Q: The target is guanylate kinase from Enterobacterales: MPNKMILIISGPSGAGKNTCIKQILKKCSDARFITPFTTRTKRHDETNDKDYHFISHDDFLKSYNKKEIIDWDYTLNNYYGFFKTDFENDSNILITHALAKMALRMKSNQLKNCITIFIEPLDVKETQQRITLRDHSKKDLEIRLQHGVDELVHKNLFDYSFISFSSQDTANDIVALIEDLKKS

The starting binder is an antibody Fv: VH: EVQLVESGGGLVRPGRSLRLSCTVSGFTVRFYAMSWVRQAPGKGLEWISFIEISDDGDTKEYAASVKGRFTISRDDSKNIAYLQMNSLKTEDTAVYYCTRRAKGVDLFQRNFGFDVWGQGTTVTVSS VL: DIQMTQSPSSLSASVGDRVTITCRTSQDVMGLLAWYQQKPGKAPKLLIFDVSNLHTGVPSRFSGSGSGTVFTLTISSLQPEDFAAYYCQQAVFNKSTFGQGTRLEIK

In silico complex, binder last:
Amino acid sequence: MPNKMILIISGPSGAGKNTCIKQILKKCSDARFITPFTTRTKRHDETNDKDYHFISHDDFLKSYNKKEIIDWDYTLNNYYGFFKTDFENDSNILITHALAKMALRMKSNQLKNCITIFIEPLDVKETQQRITLRDHSKKDLEIRLQHGVDELVHKNLFDYSFISFSSQDTANDIVALIEDLKKS
Amino acid sequence: EVQLVESGGGLVRPGRSLRLSCTVSGFTVRFYAMSWVRQAPGKGLEWISFIEISDDGDTKEYAASVKGRFTISRDDSKNIAYLQMNSLKTEDTAVYYCTRRAKGVDLFQRNFGFDVWGQGTTVTVSS
Amino acid sequence: DIQMTQSPSSLSASVGDRVTITCRTSQDVMGLLAWYQQKPGKAPKLLIFDVSNLHTGVPSRFSGSGSGTVFTLTISSLQPEDFAAYYCQQAVFNKSTFGQGTRLEIK
């Protein structure tokens, strides 16, 4: 699609994907966030229909049966995915995040004009600190680190990959990439 | 060698309780969801309970036939899963299998199947 | 709850036959459909997951297909070790159900 760019950002938990996306949206006024859905419970710092469409299992199944879902995936007892209508946006640049396997499937099957971007953290200790600050559970740290390793399995299939030194630097690199791709 | 071994079965009277254990070797139970499936004599398989990987809260599911009477749990430090069976009925007579949910590794696989099973422990509930 | 119905309930066949077992669901199971083999006195073994994916070590004569609410297990050339009970299973929202089973017997 000559005028529309879809960016899907993946990476392990604690890689700073959400912060990075917020920085990109601040710098690219013609970009919009595509809100994924989830069945997980909303966190205290999240807003419904802004960070996620927070839906029930029943709502998810109803939407699935109506063929309203592009794709979905499952991790840590929660379902994640995208509604078809959310991609019918008129903006020139659409940005979202997704689980790595779902991003690659969506590009392969549904969103042939999309660009997949993987963000990899530089250091394990920094990743642990980011997860700990968010989740407040040391017991959950090992589980989330293992899920981060599982996310890395497919990183080589992504169109672009960045090692995150800071969310600001990574956001600047992705903005530069967007500008380069506009010139093509 | 991946193995599940159930224990704690036996003969009990109706209304009593029993606790089944599922001892795991060859993998770390902490990273897998676990399930119990039973089979009454001459009958088919009946799923009865599921417990997810522990995160911020235990997610557990139960079949209607056992809900409120049975409790699934896990002790990841001991590499064991449990099934506490209260208020036993004669209908609970079965071989009880412990099983784990598989993990999908390929791009298009979700794999919610049960890939490893124990050999089962027999529970007989009769007066 | 999602109800699972297998047909036939029992089947007699000869070595070398092609056999098909059907599983019908009361609603769409989002492709979370598995097949199991169980021999007498033994635990079940996973054959197929995600409708059509062969589990590691399962012979290629086993195949699965289907979508929506109707699914099939096919054995393309029956072998002596295939005489067993077969079960389908759905796993929507981790609240599984099994079909009632199909007993495959030697003719």

Where do they meet?

A: The light chain faces the target's helical Phe60, Leu61 and Tyr64 and strand residues Trp72 and Tyr79. The heavy chain reaches target Tyr74, Asn77 and helices bearing Lys101, Arg105 and Ile143. Numbering is sequential along each chain, and "the parent" means the best design so far. Nothing here has been made or measured; structures and binding effects are all predictions.

Q: Heavy Phe31, in CDR-H1, rests against target Gln146. If I order Phe31Tyr, should I expect better or worse binding?

A: Better; predicted binding improves, and this becomes the parent. Tyrosine keeps the Gln146 contact, and heavy Glu52 now leans on target Tyr74. The hydroxyl may suit these polar surroundings, though it shows no hydrogen bond here.

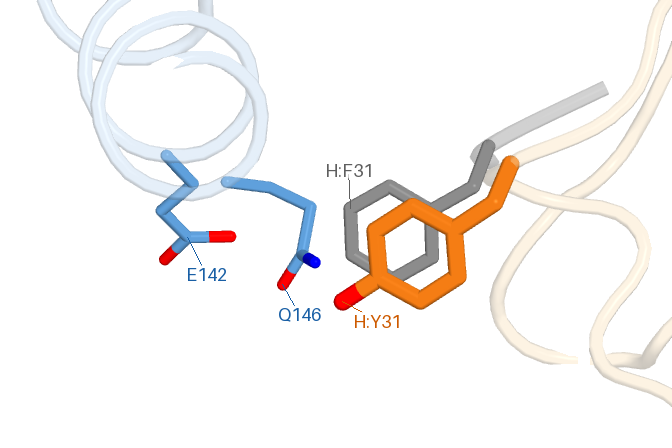
Heavy Phe31Tyr near target Glu142 and Gln146, with the old side chain gray, the new one orange and target residues blue. In every panel, a dashed line is a polar contact in that particular model; the text goes by what most predictions agree on, which may be fewer bonds.

Q: Light Leu32, in CDR-L1, touches target Trp72. Does Leu32Trp give better affinity than the parent?

A: No, far poorer predicted affinity. Tryptophan meets target Tyr74 instead, heavy Phe112 loses that ring, and light Phe93 loses its backbone hydrogen bond to target Tyr79. Leucine's fit against Trp72 seems to help its neighbors sit well.

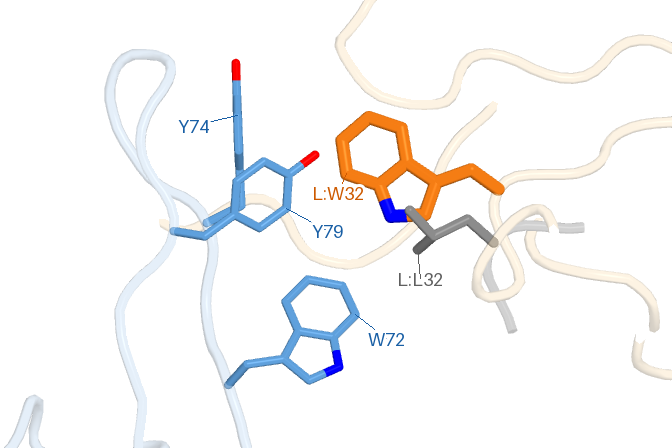
Light Leu32Trp with target Trp72, Tyr74 and Tyr79.

Q: Light Met30 lies against target Phe60, Leu61 and Tyr64. Is binding worse or better with Met30Ile?

A: Neither; the prediction is essentially unchanged, so the parent stays. Isoleucine trades Leu61 for target Trp72, and salt bridges shift elsewhere. Either nonpolar side chain apparently serves on this hydrophobic patch.

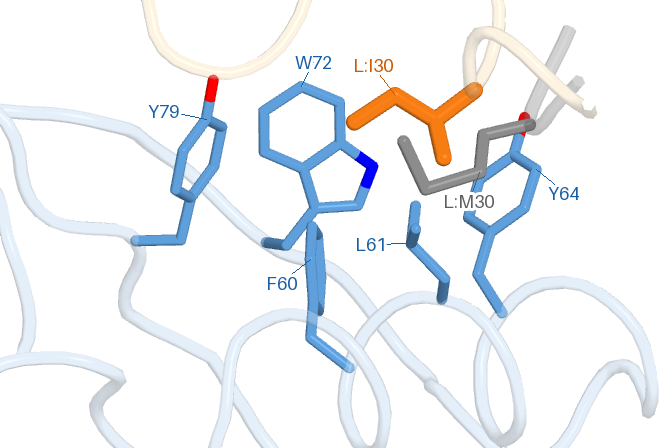
Light Met30Ile among target Phe60, Leu61, Tyr64 and Trp72.

Q: Light Phe93, in CDR-L3, nestles among target His57, Phe60, Leu61 and Tyr79. Up, down or flat for Phe93Val?

A: Sharply down, as modelled. Valine keeps the contact and backbone hydrogen bond with Tyr79 but loses the other three residues. It is probably too short to fill the space the ring occupies.

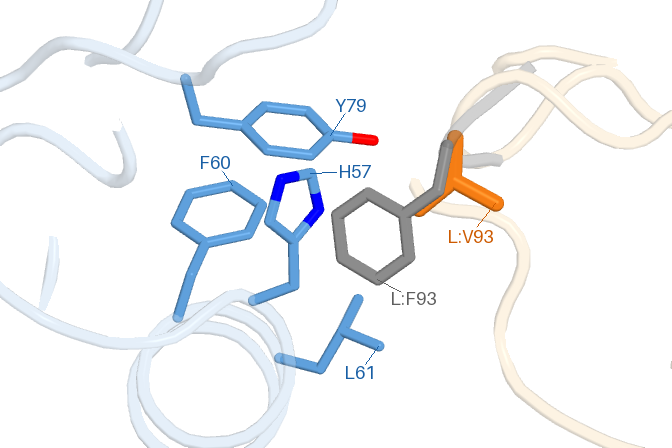
Light Phe93Val with target His57, Phe60, Leu61 and Tyr79.

Q: Heavy Ser54, in CDR-H2, only grazes target Asn77 and Ile143. Would an order of Ser54Met bind better or worse?

A: Better, by prediction, and it becomes the parent. Methionine reaches target Asp140, Ile143 and Arg144, while heavy Asp55 and Asp58 gain backbone hydrogen bonds to target Asp140 and Asn77, respectively. The longer side chain likely covers helix surface that serine leaves open.

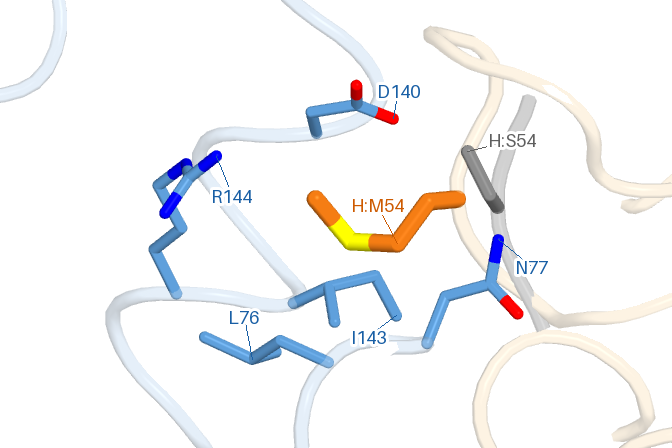
Heavy Ser54Met beside target Asp140, Ile143 and Arg144.

Q: Heavy Asp58 makes that backbone hydrogen bond to Asn77. Does Asp58Val improve affinity?

A: No, computed affinity is much poorer. Valine finds no lasting contact, and heavy Met54 comes off target Asp140 and Ile143. Aspartate may support a loop shape that branched valine disfavors.

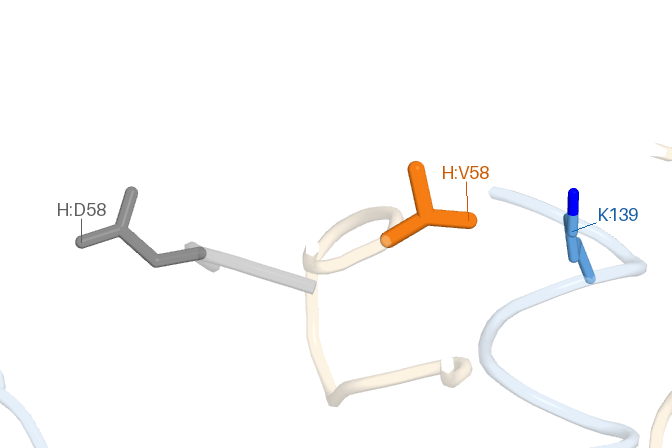
Heavy Asp58Val near target Lys139, with the old binder laid onto the new pose.

Q: Heavy Arg101, in CDR-H3, lies against target Tyr74. Is Arg101Ser worse or better?

A: Worse in the prediction. Serine has no stable target contact, and CDR-H2 contacts rearrange. Arginine's length and flat, charged tip plausibly suit an aromatic ring that serine cannot reach.

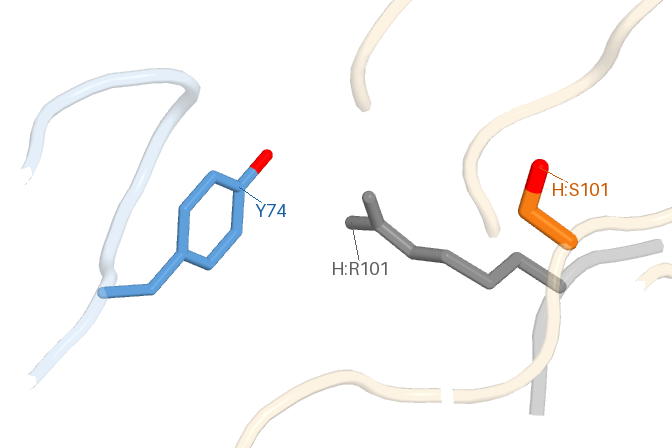
Heavy Arg101Ser with target Tyr74.

Q: Back to light Leu32, against target Trp72. Up, down or flat with Leu32Glu?

A: Predicted binding is far down. Glutamate hydrogen-bonds to target Tyr79 but gives up Trp72, and a charge among these rings is probably costly. Both replacements lose Trp72, suggesting that leucine's size and nonpolar character matter.

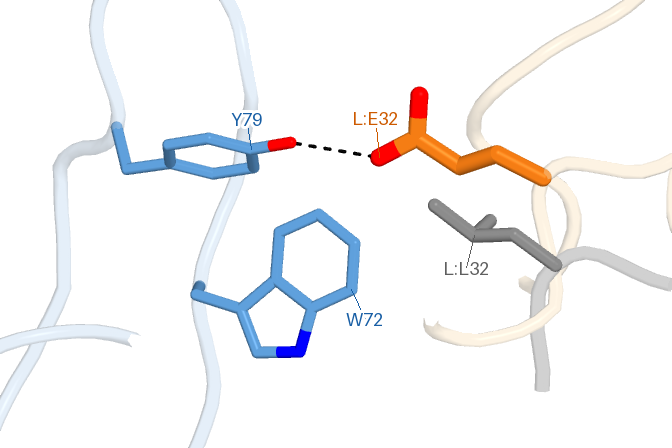
Light Leu32Glu with target Trp72 and Tyr79.

Q: Heavy Gln109, in CDR-H3, has a backbone hydrogen bond to target Lys101. Is Gln109Asp a better or worse one to order?

A: Worse; modelled binding drops. Aspartate only brushes Lys101, and the hydrogen bond disappears. Opposite charges bring no salt bridge here, perhaps because the shorter side chain is poorly placed.

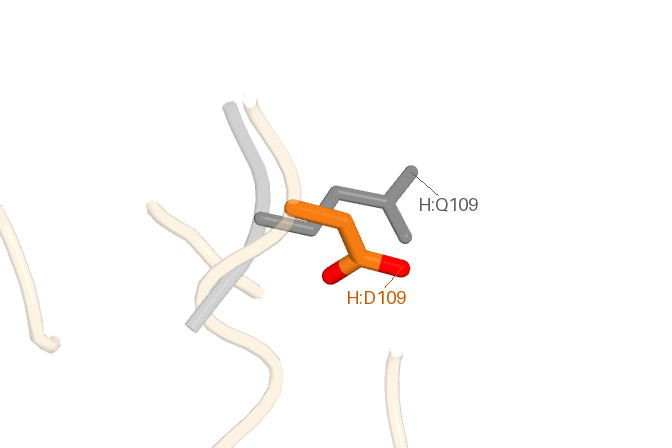
Heavy Gln109Asp, with no target residue close enough to draw.

Q: Light Gly31 skims target Tyr64. Does Gly31Ala raise affinity?

A: No, predicted affinity is about equal, and the parent stays. Alanine also just skims Tyr64, so its methyl seems to add little. Two heavy-chain backbone hydrogen bonds lapse without evident cost.

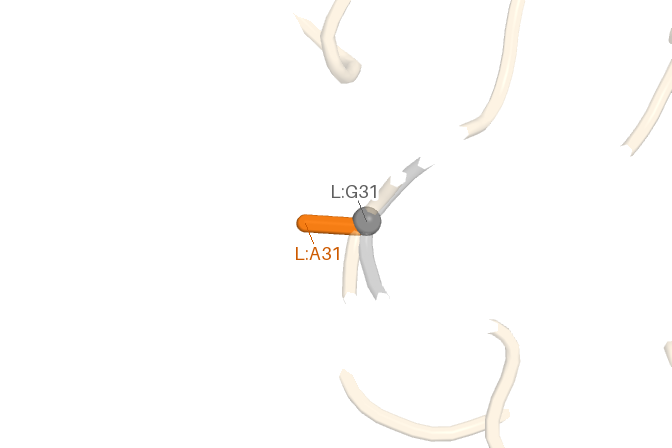
Light Gly31Ala, with no target residue near enough to show.

Q: Heavy Asp55 hydrogen-bonds to target Ser137, touches Lys139 and makes a backbone hydrogen bond to Asp140, despite their like charges. Heavy Gly104 grazes target Lys101, and light Ser96 has no regular contact. Is binding worse or better with heavy Asp55Phe, heavy Gly104Ser and light Ser96Phe together?

A: Better, as computed, and all three carry forward. Phe55 sits against target Leu76, Asp140, Ile143 and Arg144, with a backbone hydrogen bond to Asn77, while heavy Met54 leaves Asp140 and Ile143. Ser104 gains a backbone hydrogen bond to Lys101, and neighboring Val105 meets target Asp150 and Val153. Phe96 stays off the target. Replacing a repelled charge with a ring plausibly helps, but no single mutation can take the credit.

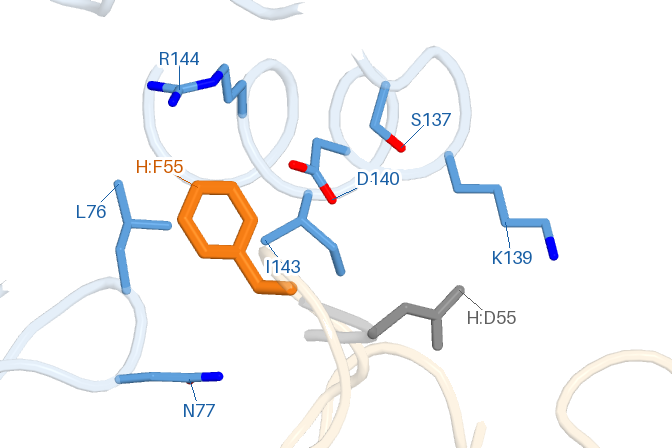
Heavy Asp55Phe among target Leu76, Asn77, Asp140, Ile143 and Arg144.

Q: Heavy Val105 has those contacts and a backbone hydrogen bond to target His154, heavy Phe112 touches target Tyr74, and light Phe93 fills its pocket by target Phe60. Up, down or flat for heavy Val105Asn, heavy Phe112Trp and light Phe93Arg?

A: Steeply down in the prediction. The binder shifts, Asn105 hardly touches the target, and Trp112 loses Tyr74. Arg93 meets target His57, Tyr74 and Tyr79 but misses Phe60 and Leu61. Lost hydrophobic packing is a likely cause, though the mutations cannot be separated.

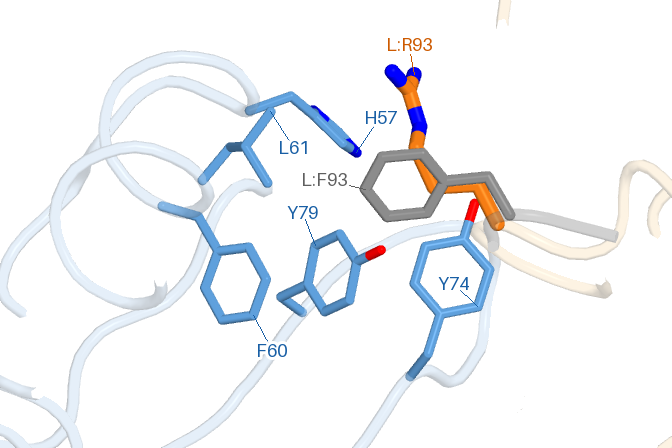
Light Phe93Arg with target His57, Phe60, Leu61, Tyr74 and Tyr79.

Q: Heavy Tyr31 now touches target Ile143 and Gln146 and hydrogen-bonds to Glu142. Heavy Glu52 hydrogen-bonds to target Tyr74, and heavy Phe55 covers Leu76 and Ile143. Would ordering Tyr31Pro, Glu52Arg and Phe55Glu together get me better or worse binding?

A: Much worse, by prediction. No reliable binding arrangement emerges, so contacts cannot explain it. Removing two rings, reversing a charge and putting an acid back near target Asp140 could each contribute.

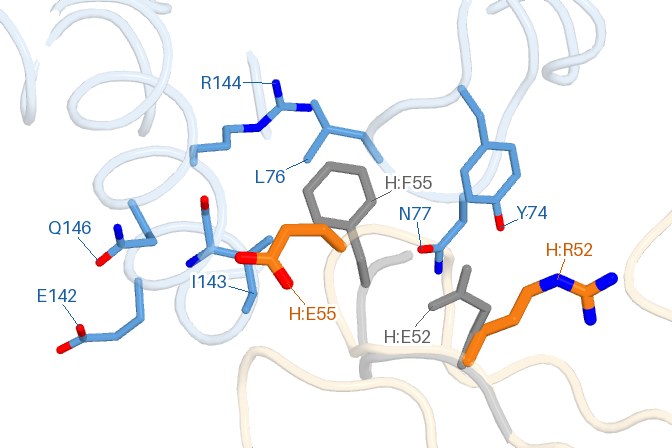
Heavy Phe55Glu and Glu52Arg, laid onto the earlier design's pose, near target Tyr74, Leu76, Asn77 and Ile143.

Q: Take heavy Phe55 on target Leu76 and Ile143 again, with light Met30 on Phe60, Leu61 and Tyr64, and light Leu32 on Trp72. Do heavy Phe55Gln, light Met30Leu and light Leu32Ser improve affinity?

A: No, modelled affinity is far poorer. The binder repositions, Gln55 retains only Leu76, and Ser32 loses Trp72. Leu30 keeps methionine's partners and adds target Tyr79, so the two polar substitutions look the likelier culprits, though neither is isolated.

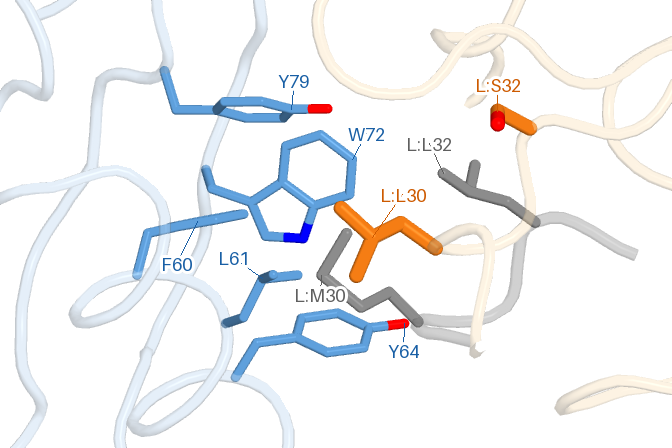
Light Met30Leu and Leu32Ser with target Phe60, Leu61, Tyr64, Trp72 and Tyr79.

Q: Light Asp28 rests against target Tyr64. Worse or better with Asp28Glu?

A: Neither; predicted binding is about the same, and the parent stays. Glutamate only brushes target Tyr64 and Asn65, suggesting this contact contributes little.

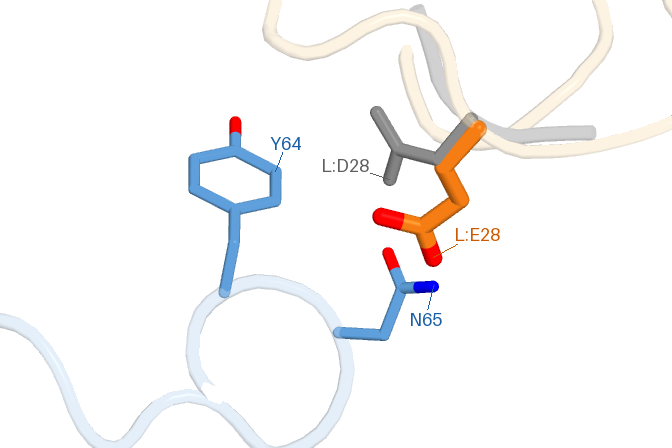
Light Asp28Glu near target Tyr64 and Asn65.

Q: Heavy Phe112 touches target Tyr74, while light Met30 and Phe93 share target Phe60 and Leu61. Up, down or flat for heavy Phe112Leu, light Met30Glu and light Phe93Ser?

A: Far down, as computed. The placement is too uncertain to read contacts from. Losing two rings and putting a charge on the hydrophobic patch may all hurt, consistent with the cost of Phe93Val alone.

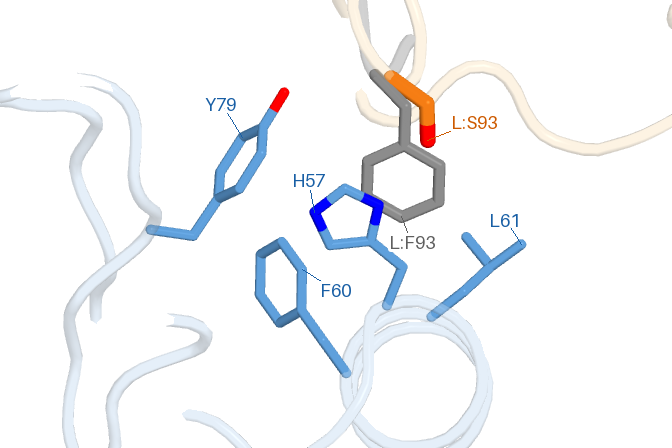
Light Phe93Ser, laid onto the earlier design's pose, with target His57, Phe60, Leu61 and Tyr79.

Q: Which design is best overall?

A: The one carrying heavy Phe31Tyr, Ser54Met, Asp55Phe and Gly104Ser with light Ser96Phe. Its interface is confidently modelled, and its predicted binding is far better than the start's.

Its sequence: VH: EVQLVESGGGLVRPGRSLRLSCTVSGFTVRYYAMSWVRQAPGKGLEWISFIEIMFDGDTKEYAASVKGRFTISRDDSKNIAYLQMNSLKTEDTAVYYCTRRAKSVDLFQRNFGFDVWGQGTTVTVSS VL: DIQMTQSPSSLSASVGDRVTITCRTSQDVMGLLAWYQQKPGKAPKLLIFDVSNLHTGVPSRFSGSGSGTVFTLTISSLQPEDFAAYYCQQAVFNKFTFGQGTRLEIK

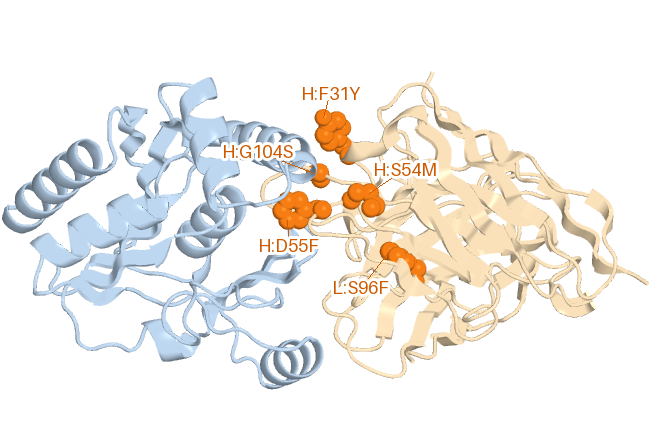
The final complex, with the target pale blue, the binder pale orange and side chains that differ from the start as orange spheres.

Q: What does this target want from a binder?

A: The predictions favor well-fitted nonpolar side chains on its aromatic face: phenylalanine at light 93, leucine at light 32, and methionine or isoleucine at light 30. Around target Tyr74 they favor keeping heavy Arg101, with Glu52 and Phe112 also making contact.

Near target Ile143 they favor tyrosine at heavy 31 and a large hydrophobic residue in CDR-H2, first Met54 and then Phe55, the latter seen only in combination. CDR-H3 holds target Lys101 through backbone hydrogen bonds, while heavy Leu107 and Phe108 lie against Arg105 and heavy Arg110 pairs with Asp71.

Light 28 and 31 tolerate conservative changes. The predictions argue against shrinking light 93 or heavy 101, putting bulk or charge at light 32, and replacing heavy Asp58 with valine or heavy Gln109 with aspartate.